# Reshaping a minibinder for a Hymenobacter STAS/SEC14 protein

Our target was a STAS/SEC14 domain-containing protein from Hymenobacter, or possibly one domain of it.

Target sequence: MLILSGLPLYFENPIGRLYEHPDGYVIVDYNAGPRLLSNYQAFLNHLEMLLKRRGWNKMLANQRLLDPFTDEERTWIKEQWLQVSHALQREMIAAVLLPNDVFARLAMSTLMQGAREGALHYRVFNNAQEAAAWLRELA

The site was mostly helical, and we began with a 68-residue minibinder against it.

Starting sequence: PTDEEEGRLGIREAQRIADDPSTQPEYRRDMIQLRDLLRGYVEDGDPELRPMVAEARIILAVYYRRNS

In silico complex, binder last:
């Protein structure tokens, strides 16, 4: 169970919510449903701003409800991770909670693997507590 | 069979579906993605190969159920 109670909400739009976690990572809590690209771009821009402002390179991404990304969204995400990694001079780290839909999981895994070649180190979890524990152990 | 052998079986099955001219384009794309993902895990010796093989089996089972 992903626990969000008492965490500062940094930004919210139709894409989802961004929370600051006191252990030094951003929780990215995605909504279900169709997405407008402009909303997605705004969401990721705010995530970038928060990571840079805090000097954080870590995320916990709740993608359980997330519909598969389009090709345009995938291109934009990959470019954003490279930009953030360059700005922070650090590799980006994500603990990812994947969707229940197997084709959505396949699409997300393909995207995350491509991002590894760029600037993202990620690991998949079924359990939010294990995801959080992993992020804490990476100094 | 080893996780590597099972991964290779999954690669071959995804390829077979993708090469079948009767496969619908969206599923052909899915099978190409599955093939490529499995290859990466197998070739890199990724420690998460076993769960990826399990995932591949579920994906293939769902595919066959929808295309029965």
């Amino acid at each position: 169970m992903l626990i969000l109670s008492g965490l500062p909400l940094y930004f919210e739009n139709p894409i989802g919510r961004l929370y600051e976690h006191p252990d030094g990572y951003v929780i990215v809590d995605y909504n279900a449903g169709p997405r407008l690209l402009s909303n997605y771009q705004a969401f990721l821009n705010h995530l970038e701003m928060l990571l840079k402002r805090r000097g954080w390179n870590k995320m916990l991404a709740n993608q359980r409800l997330l519909d598969p990304f389009t090709d345009e969204e995938r291109t934009w995400i990959k470019e954003q991770w490279l930009q953030v990694s360059h700005a922070l001079q650090r590799e980006m780290i994500a603990a990812v909670l994947l969707p229940n839909d197997v084709f959505a999981r396949l699409a997300m895994s393909t995207l995350m693997q491509g991002a590894r070649e760029g600037a993202l180190h990620y690991r998949v979890f079924n359990n939010a507590q294990e995801a959080a524990a992993w992020l804490r152990e990476l100094a | 069979p080893t996780d590597e052998e099972e991964g290779r079986l999954g690669i071959r099955e995804a390829q077979r579906i993708a090469d079948d001219p009767s496969t619908q384009p969206e599923y052909r794309r899915d099978m190409i993605q599955l093939r490529d993902l499995l290859r990466g895990y197998v070739e890199d010796g990724d420690p998460e190969l076993r769960p990826m093989v399990a995932e591949a089996r579920i994906i293939l089972a769902v595919y066959y159920r929808r295309n029965s």

The target presented a hydrophobic patch of Val102, Phe103 and Leu106, bordered by Pro68, Arg105, Ser109, Thr110, Gln113 and Arg116. The binder faced it with its second and third helices and the loop between them. Throughout, residues numbered below 68 are the binder's, and the rest are the target's. All the structures and outcomes here were predicted by computer, and none was measured.

A script chose the replacements, making each mutant from the best design so far, which we will call the incumbent.

## R29Q, L34F and E55Y

On helix 2, Arg29 had no steady partner and Leu34 rested on the target's Leu106. On helix 3, Glu55 formed a salt bridge with Arg105.

The calculation strongly disfavored this mutant and could not place it reliably. Crowding at position 34 or the missing charge could have been responsible.

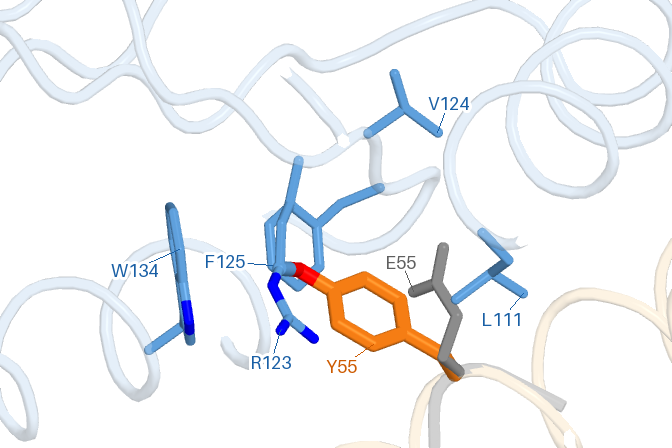
E55Y with target residues including Arg123, Phe125 and Trp134; the old side chain is gray, the new one orange and the target's residues blue. In every panel, a dashed line is a polar contact in that particular model; the discussion ignores those that don't recur across predictions.

## D30F, A54P and I58L

Asp30, on helix 2, lay against the target's Phe103. On helix 3, Ala54 made no lasting contact and Ile58 only grazed Val102.

Predicted affinity rose sharply, and this mutant became the incumbent. Phe30 reached Pro68, Phe103 and Leu106, Leu58 settled against Val102, and Pro54 stayed out of contact. Elsewhere, Glu48 came to lean on Arg116. Trading a carboxylate for an aromatic ring plausibly suited the hydrophobic patch, though the three replacements shared the credit.

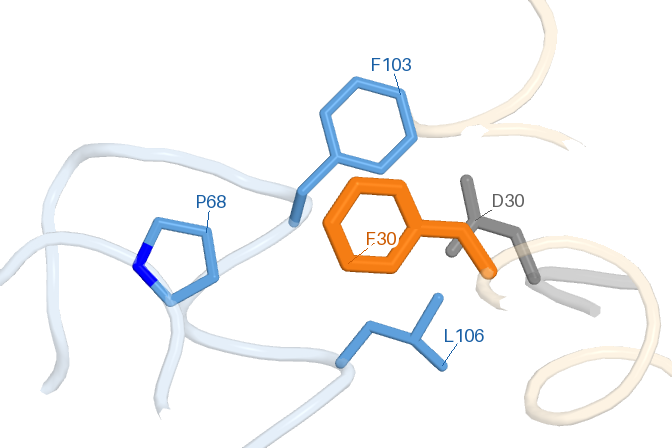
D30F with the target's Pro68, Phe103 and Leu106.

## F30V, L34D and R66S

Phe30 and Leu34 both met the target's Leu106, while Arg66, on helix 3, touched Phe103 and paired with Asp101.

The mutant came out far behind in the prediction. It sat differently, with Val30 on Leu98 and Arg105, Asp34 against Val102 and bridging to Arg105, and Ser66 brushing Thr110. The new salt bridge apparently could not repay the loss of hydrophobic surface.

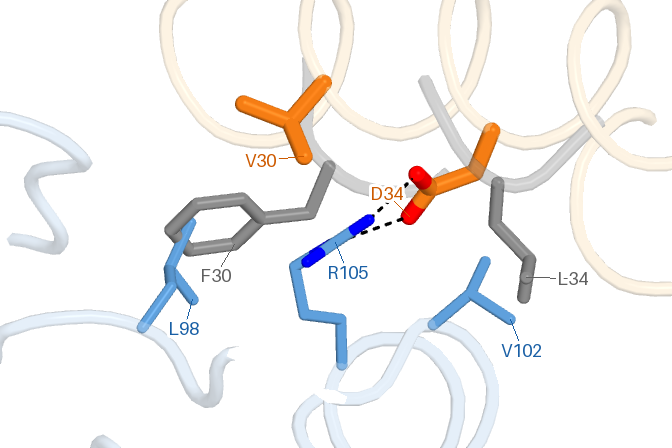
F30V and L34D with the target's Leu98, Val102 and Arg105.

## Q33M, L49D and M52N

Gln33, on helix 2, contacted the target's Leu106. On helix 3, Leu49 lay against Gln113, and Met52 skimmed Leu106 and Ser109.

This combination was predicted to bind worse. Met33 touched Leu106 and Ala107, and Asn52 grazed Ser109 and Gln113. Asp49 hydrogen-bonded to Gln113 and paired with Arg116, but Glu48 lost its packing against that arginine. Perhaps the polar gains were worth less than the packing surrendered.

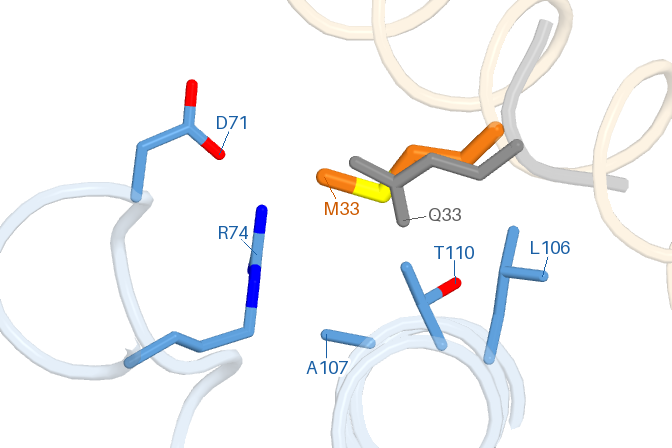
Q33M with target residues including Leu106, Ala107 and Thr110.

## F30W, E48D and R65A

Phe30 spanned the target's Pro68, Phe103 and Leu106. On helix 3, Glu48 paired with Arg116, and Arg65 had no steady partner.

Predicted affinity hardly moved, so the incumbent stayed. Trp30 and Asp48 kept the same partners, suggesting room for a larger ring and a shorter acid.

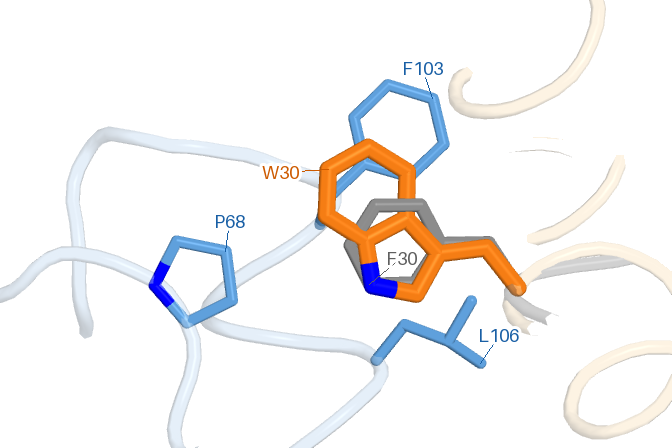
F30W with the target's Pro68, Phe103 and Leu106.

## Q33W and E55R

Gln33 sat against the target's Leu106, and Glu55 bridged to Arg105.

Predicted affinity fell steeply, and no dependable binding arrangement emerged. Arg55 may have repelled Arg105, or tryptophan may have been too bulky at position 33.

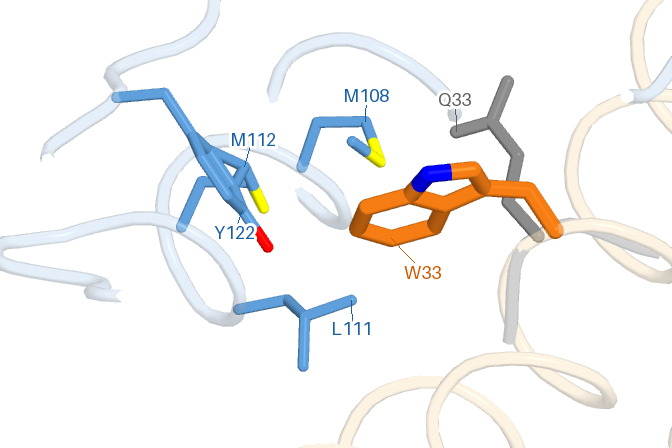
Q33W with the target's Met108, Leu111, Met112 and Tyr122.

## T23V and Q33M

Thr23 lay in a loop without a regular target contact, while Gln33 touched Leu106.

The prediction came out about level, and neither replacement was kept. Val23 stayed unengaged, and Met33 simply took over the Leu106 contact.

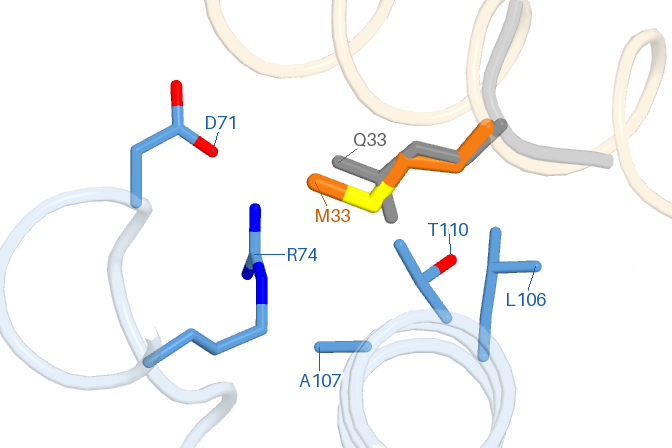
Q33M with the target's Asp71, Arg74, Leu106, Ala107 and Thr110.

## E26R and Q33M

Glu26, on helix 2, had no stable contact with the target, and Gln33 still met Leu106.

The calculation favored this pair, and both entered the incumbent. Met33 lay on Leu106, while Arg26 found no steady partner. Since Q33M had made little difference alongside T23V, the charge reversal may have mattered, but the contacts did not explain the gain.

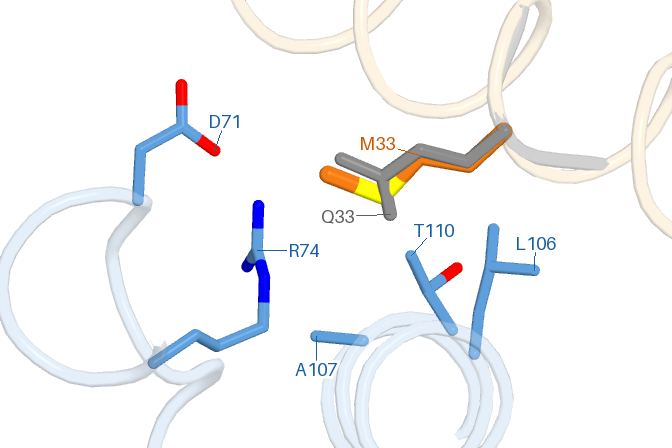
Q33M with target residues including Asp71, Arg74 and Leu106.

## F30V, L34K and L49A

Phe30 and Leu34 covered the target's hydrophobic patch, and Leu49 rested against Gln113.

The mutant was predicted to bind far worse, and its placement was uncertain. Shrinking two nonpolar side chains and charging another probably removed too much of the binding face.

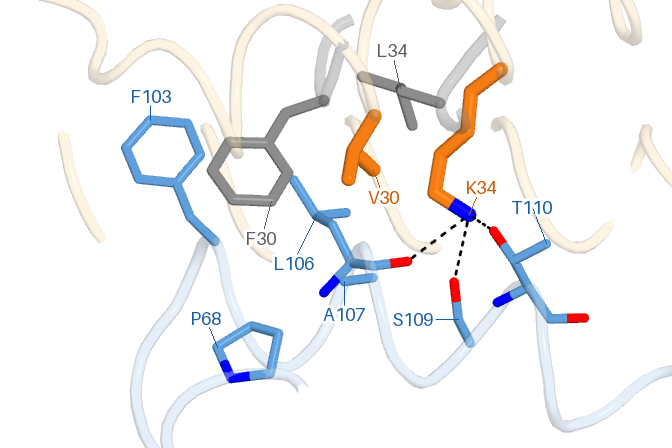
F30V and L34K with target residues including Pro68, Phe103 and Leu106.

## D20L, M33Q and E48D

Asp20, in a loop, had no steady target partner. Met33 touched Leu106, and Glu48 paired with Arg116.

This mutant was heavily disfavored by the calculation, which gave no trustworthy pose. The contacts offered little explanation, since Gln33 and Asp48 had both been accommodated before. Asp20 might have supported the binder's own loop.

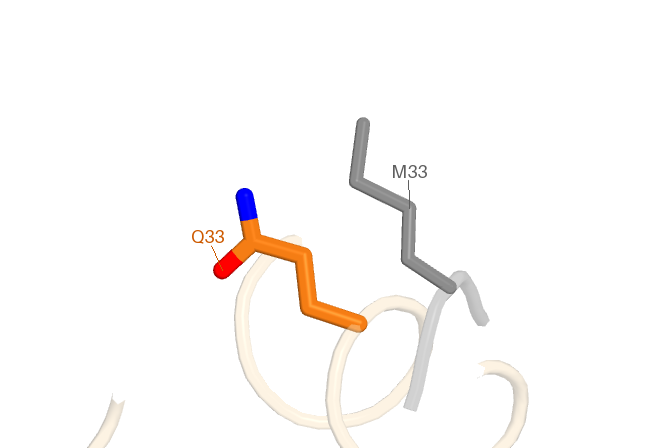
M33Q, with no target residue near enough to draw.

## E48D, E55D and R66M

Glu48 and Glu55 bridged to the target's Arg116 and Arg105, respectively, and Arg66 lay against Phe103.

The modelled interface deteriorated. Asp48 kept its salt bridge but lost its packing, Asp55 lost steady contact, and Met66 merely brushed Phe103. Aspartate, one carbon shorter than glutamate, seemed unable to reach Arg105 from position 55.

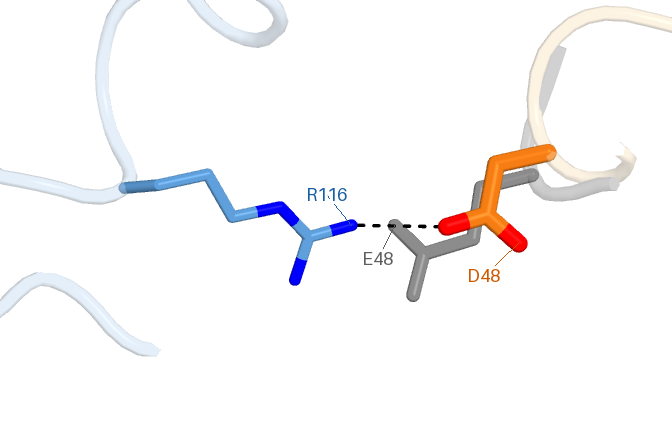
E48D with the target's Arg116.

## F30Y, M33Q and L58E

Phe30 contacted the target's Pro68, Phe103 and Leu106, Met33 shared Leu106, and Leu58 met Val102.

Predicted affinity fell. Yet all those contacts survived, and Glu58 added a salt bridge to Arg105. Each replacement was more polar, so the cost of shedding water against a hydrophobic surface was a plausible cause.

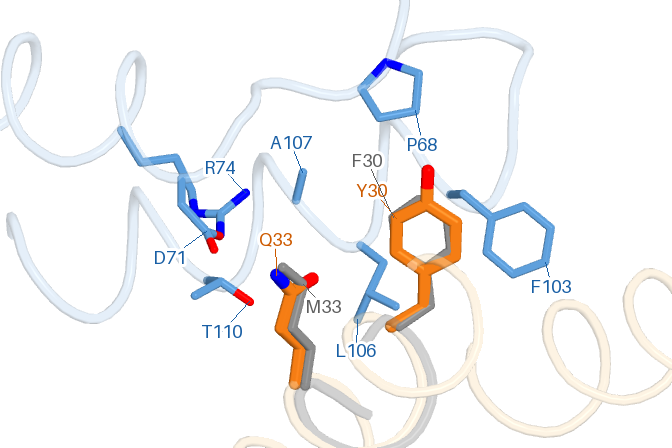
M33Q and F30Y with target residues including Pro68, Phe103 and Leu106.

## F30K and E48K

Phe30 occupied the hydrophobic patch, and Glu48 held the target's Arg116.

The double lysine mutant finished far behind in the prediction, without a reliable pose. In the incumbent's arrangement, one positive charge would have faced nonpolar residues and the other an arginine, both likely penalties.

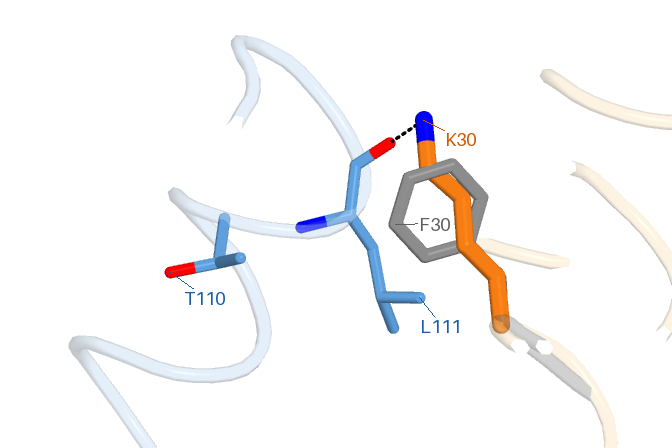
F30K with the target's Thr110 and Leu111.

## M31W, L34V and E48D

Met31, on helix 2, just reached the target's Phe103. Leu34 contacted Leu106, and Glu48 paired with Arg116.

Predicted binding was much worse, and no convincing complex formed. Asp48 had been tolerated once, so suspicion leaned toward the bulk of Trp31 or toward Val34, which was shorter and less suited to a helix.

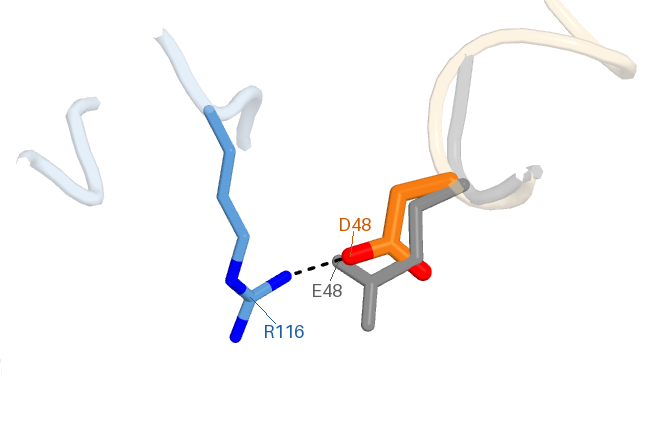
E48D beside the target's Arg116.

## Y27F and F30L

Tyr27, on helix 2, leaned on the target's Phe103, and Phe30 touched Pro68, Phe103 and Leu106.

The modelled interface deteriorated greatly. Phe27 retained Phe103, and the binder's Val62 and Tyr63 gained contact with it. Leu30 kept Phe103 and Leu106 but missed Pro68. Hydrophobicity alone was apparently not enough, and either the ring at 30 or the hydroxyl at 27 may have mattered.

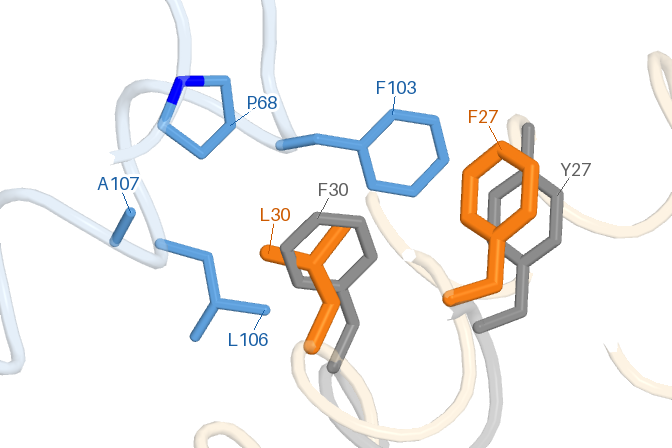
F30L and Y27F with the target's Pro68, Phe103, Leu106 and Ala107.

## L37S, D46M and L49F

Leu37, on helix 2, lay across the target's Ser109, Thr110 and Gln113. Asp46 bridged from the loop to Arg116, and Leu49 touched Gln113.

The calculation disfavored the mutant. Ser37 hydrogen-bonded to Gln113 and Phe49 rested against it, but Met46 had no steady partner. The hydrogen bond probably could not offset the lost packing and salt bridge.

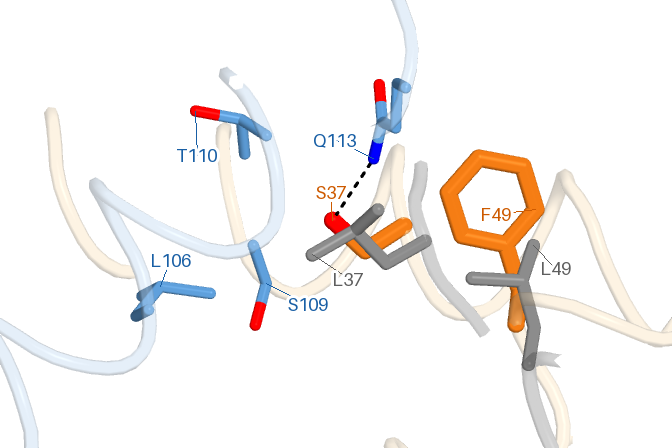
L37S and L49F with the target's Leu106, Ser109, Thr110 and Gln113.

## Y27H, I59V and Y63I

Tyr27 contacted the target's Phe103. On helix 3, Ile59 nestled among Val102, Phe103 and Leu106, and Tyr63 grazed Phe103.

Predicted affinity dropped a long way, leaving the pose unresolved. Three smaller side chains may have left Phe103 poorly enclosed.

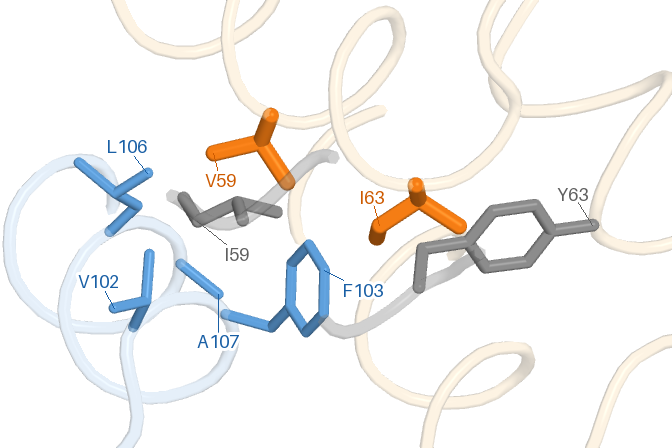
I59V and Y63I with the target's Val102, Phe103, Leu106 and Ala107.

## Y27I, D46W and E55F

Tyr27 met the target's Phe103, while Asp46 and Glu55 paired with Arg116 and Arg105.

This mutant was predicted to bind far worse and could not be positioned with confidence. Removing both acids was a likely contributor, although the lost tyrosine could also have counted.

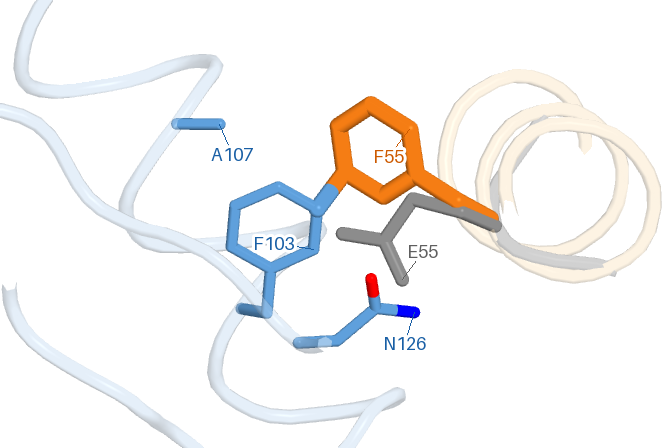
E55F with the target's Phe103, Ala107 and Asn126.

## E26R, D30F, Q33M, A54P and I58L together

The best design overall carried these five replacements. It came out far ahead of the start in the prediction, with a confidently modelled interface.

Final sequence: PTDEEEGRLGIREAQRIADDPSTQPRYRRFMIMLRDLLRGYVEDGDPELRPMVPEARLILAVYYRRNS

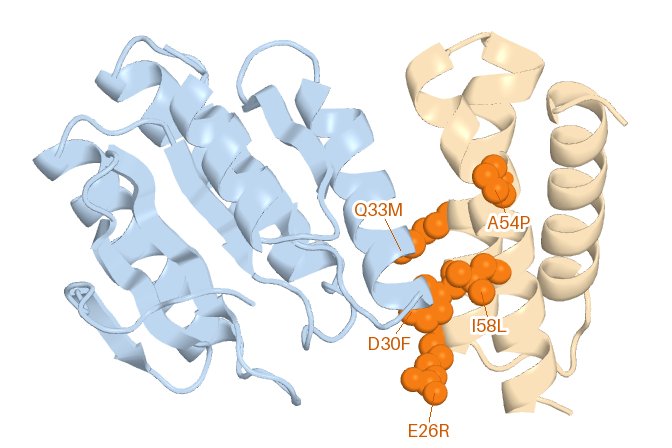
The final complex, with the target pale blue, the binder pale orange and side chains that differ from the start as orange spheres.

So what did this target want? Replacements always came in groups, so the lessons for single positions are inferences.

At the center, the predictions favored hydrophobic cover for the target's Val102, Phe103 and Leu106. That meant phenylalanine or tryptophan at binder position 30, reaching to Pro68, supported by Tyr27 and the nonpolar Met33, Leu34, Leu58, Ile59 and Val62, with Arg66 alongside Phe103. Further along, they favored keeping Leu37 and Leu49 against Gln113. At the rim, they favored acids facing the target's arginines: glutamate at 55 for Arg105, and Asp46 with an acid at 48 for Arg116.

The predictions went against mutants that put charged or smaller side chains into the hydrophobic center, replaced Tyr27 or Leu34, or removed or reversed the rim's negative charges. They also argued against giving up nonpolar side chains for an extra hydrogen bond or salt bridge.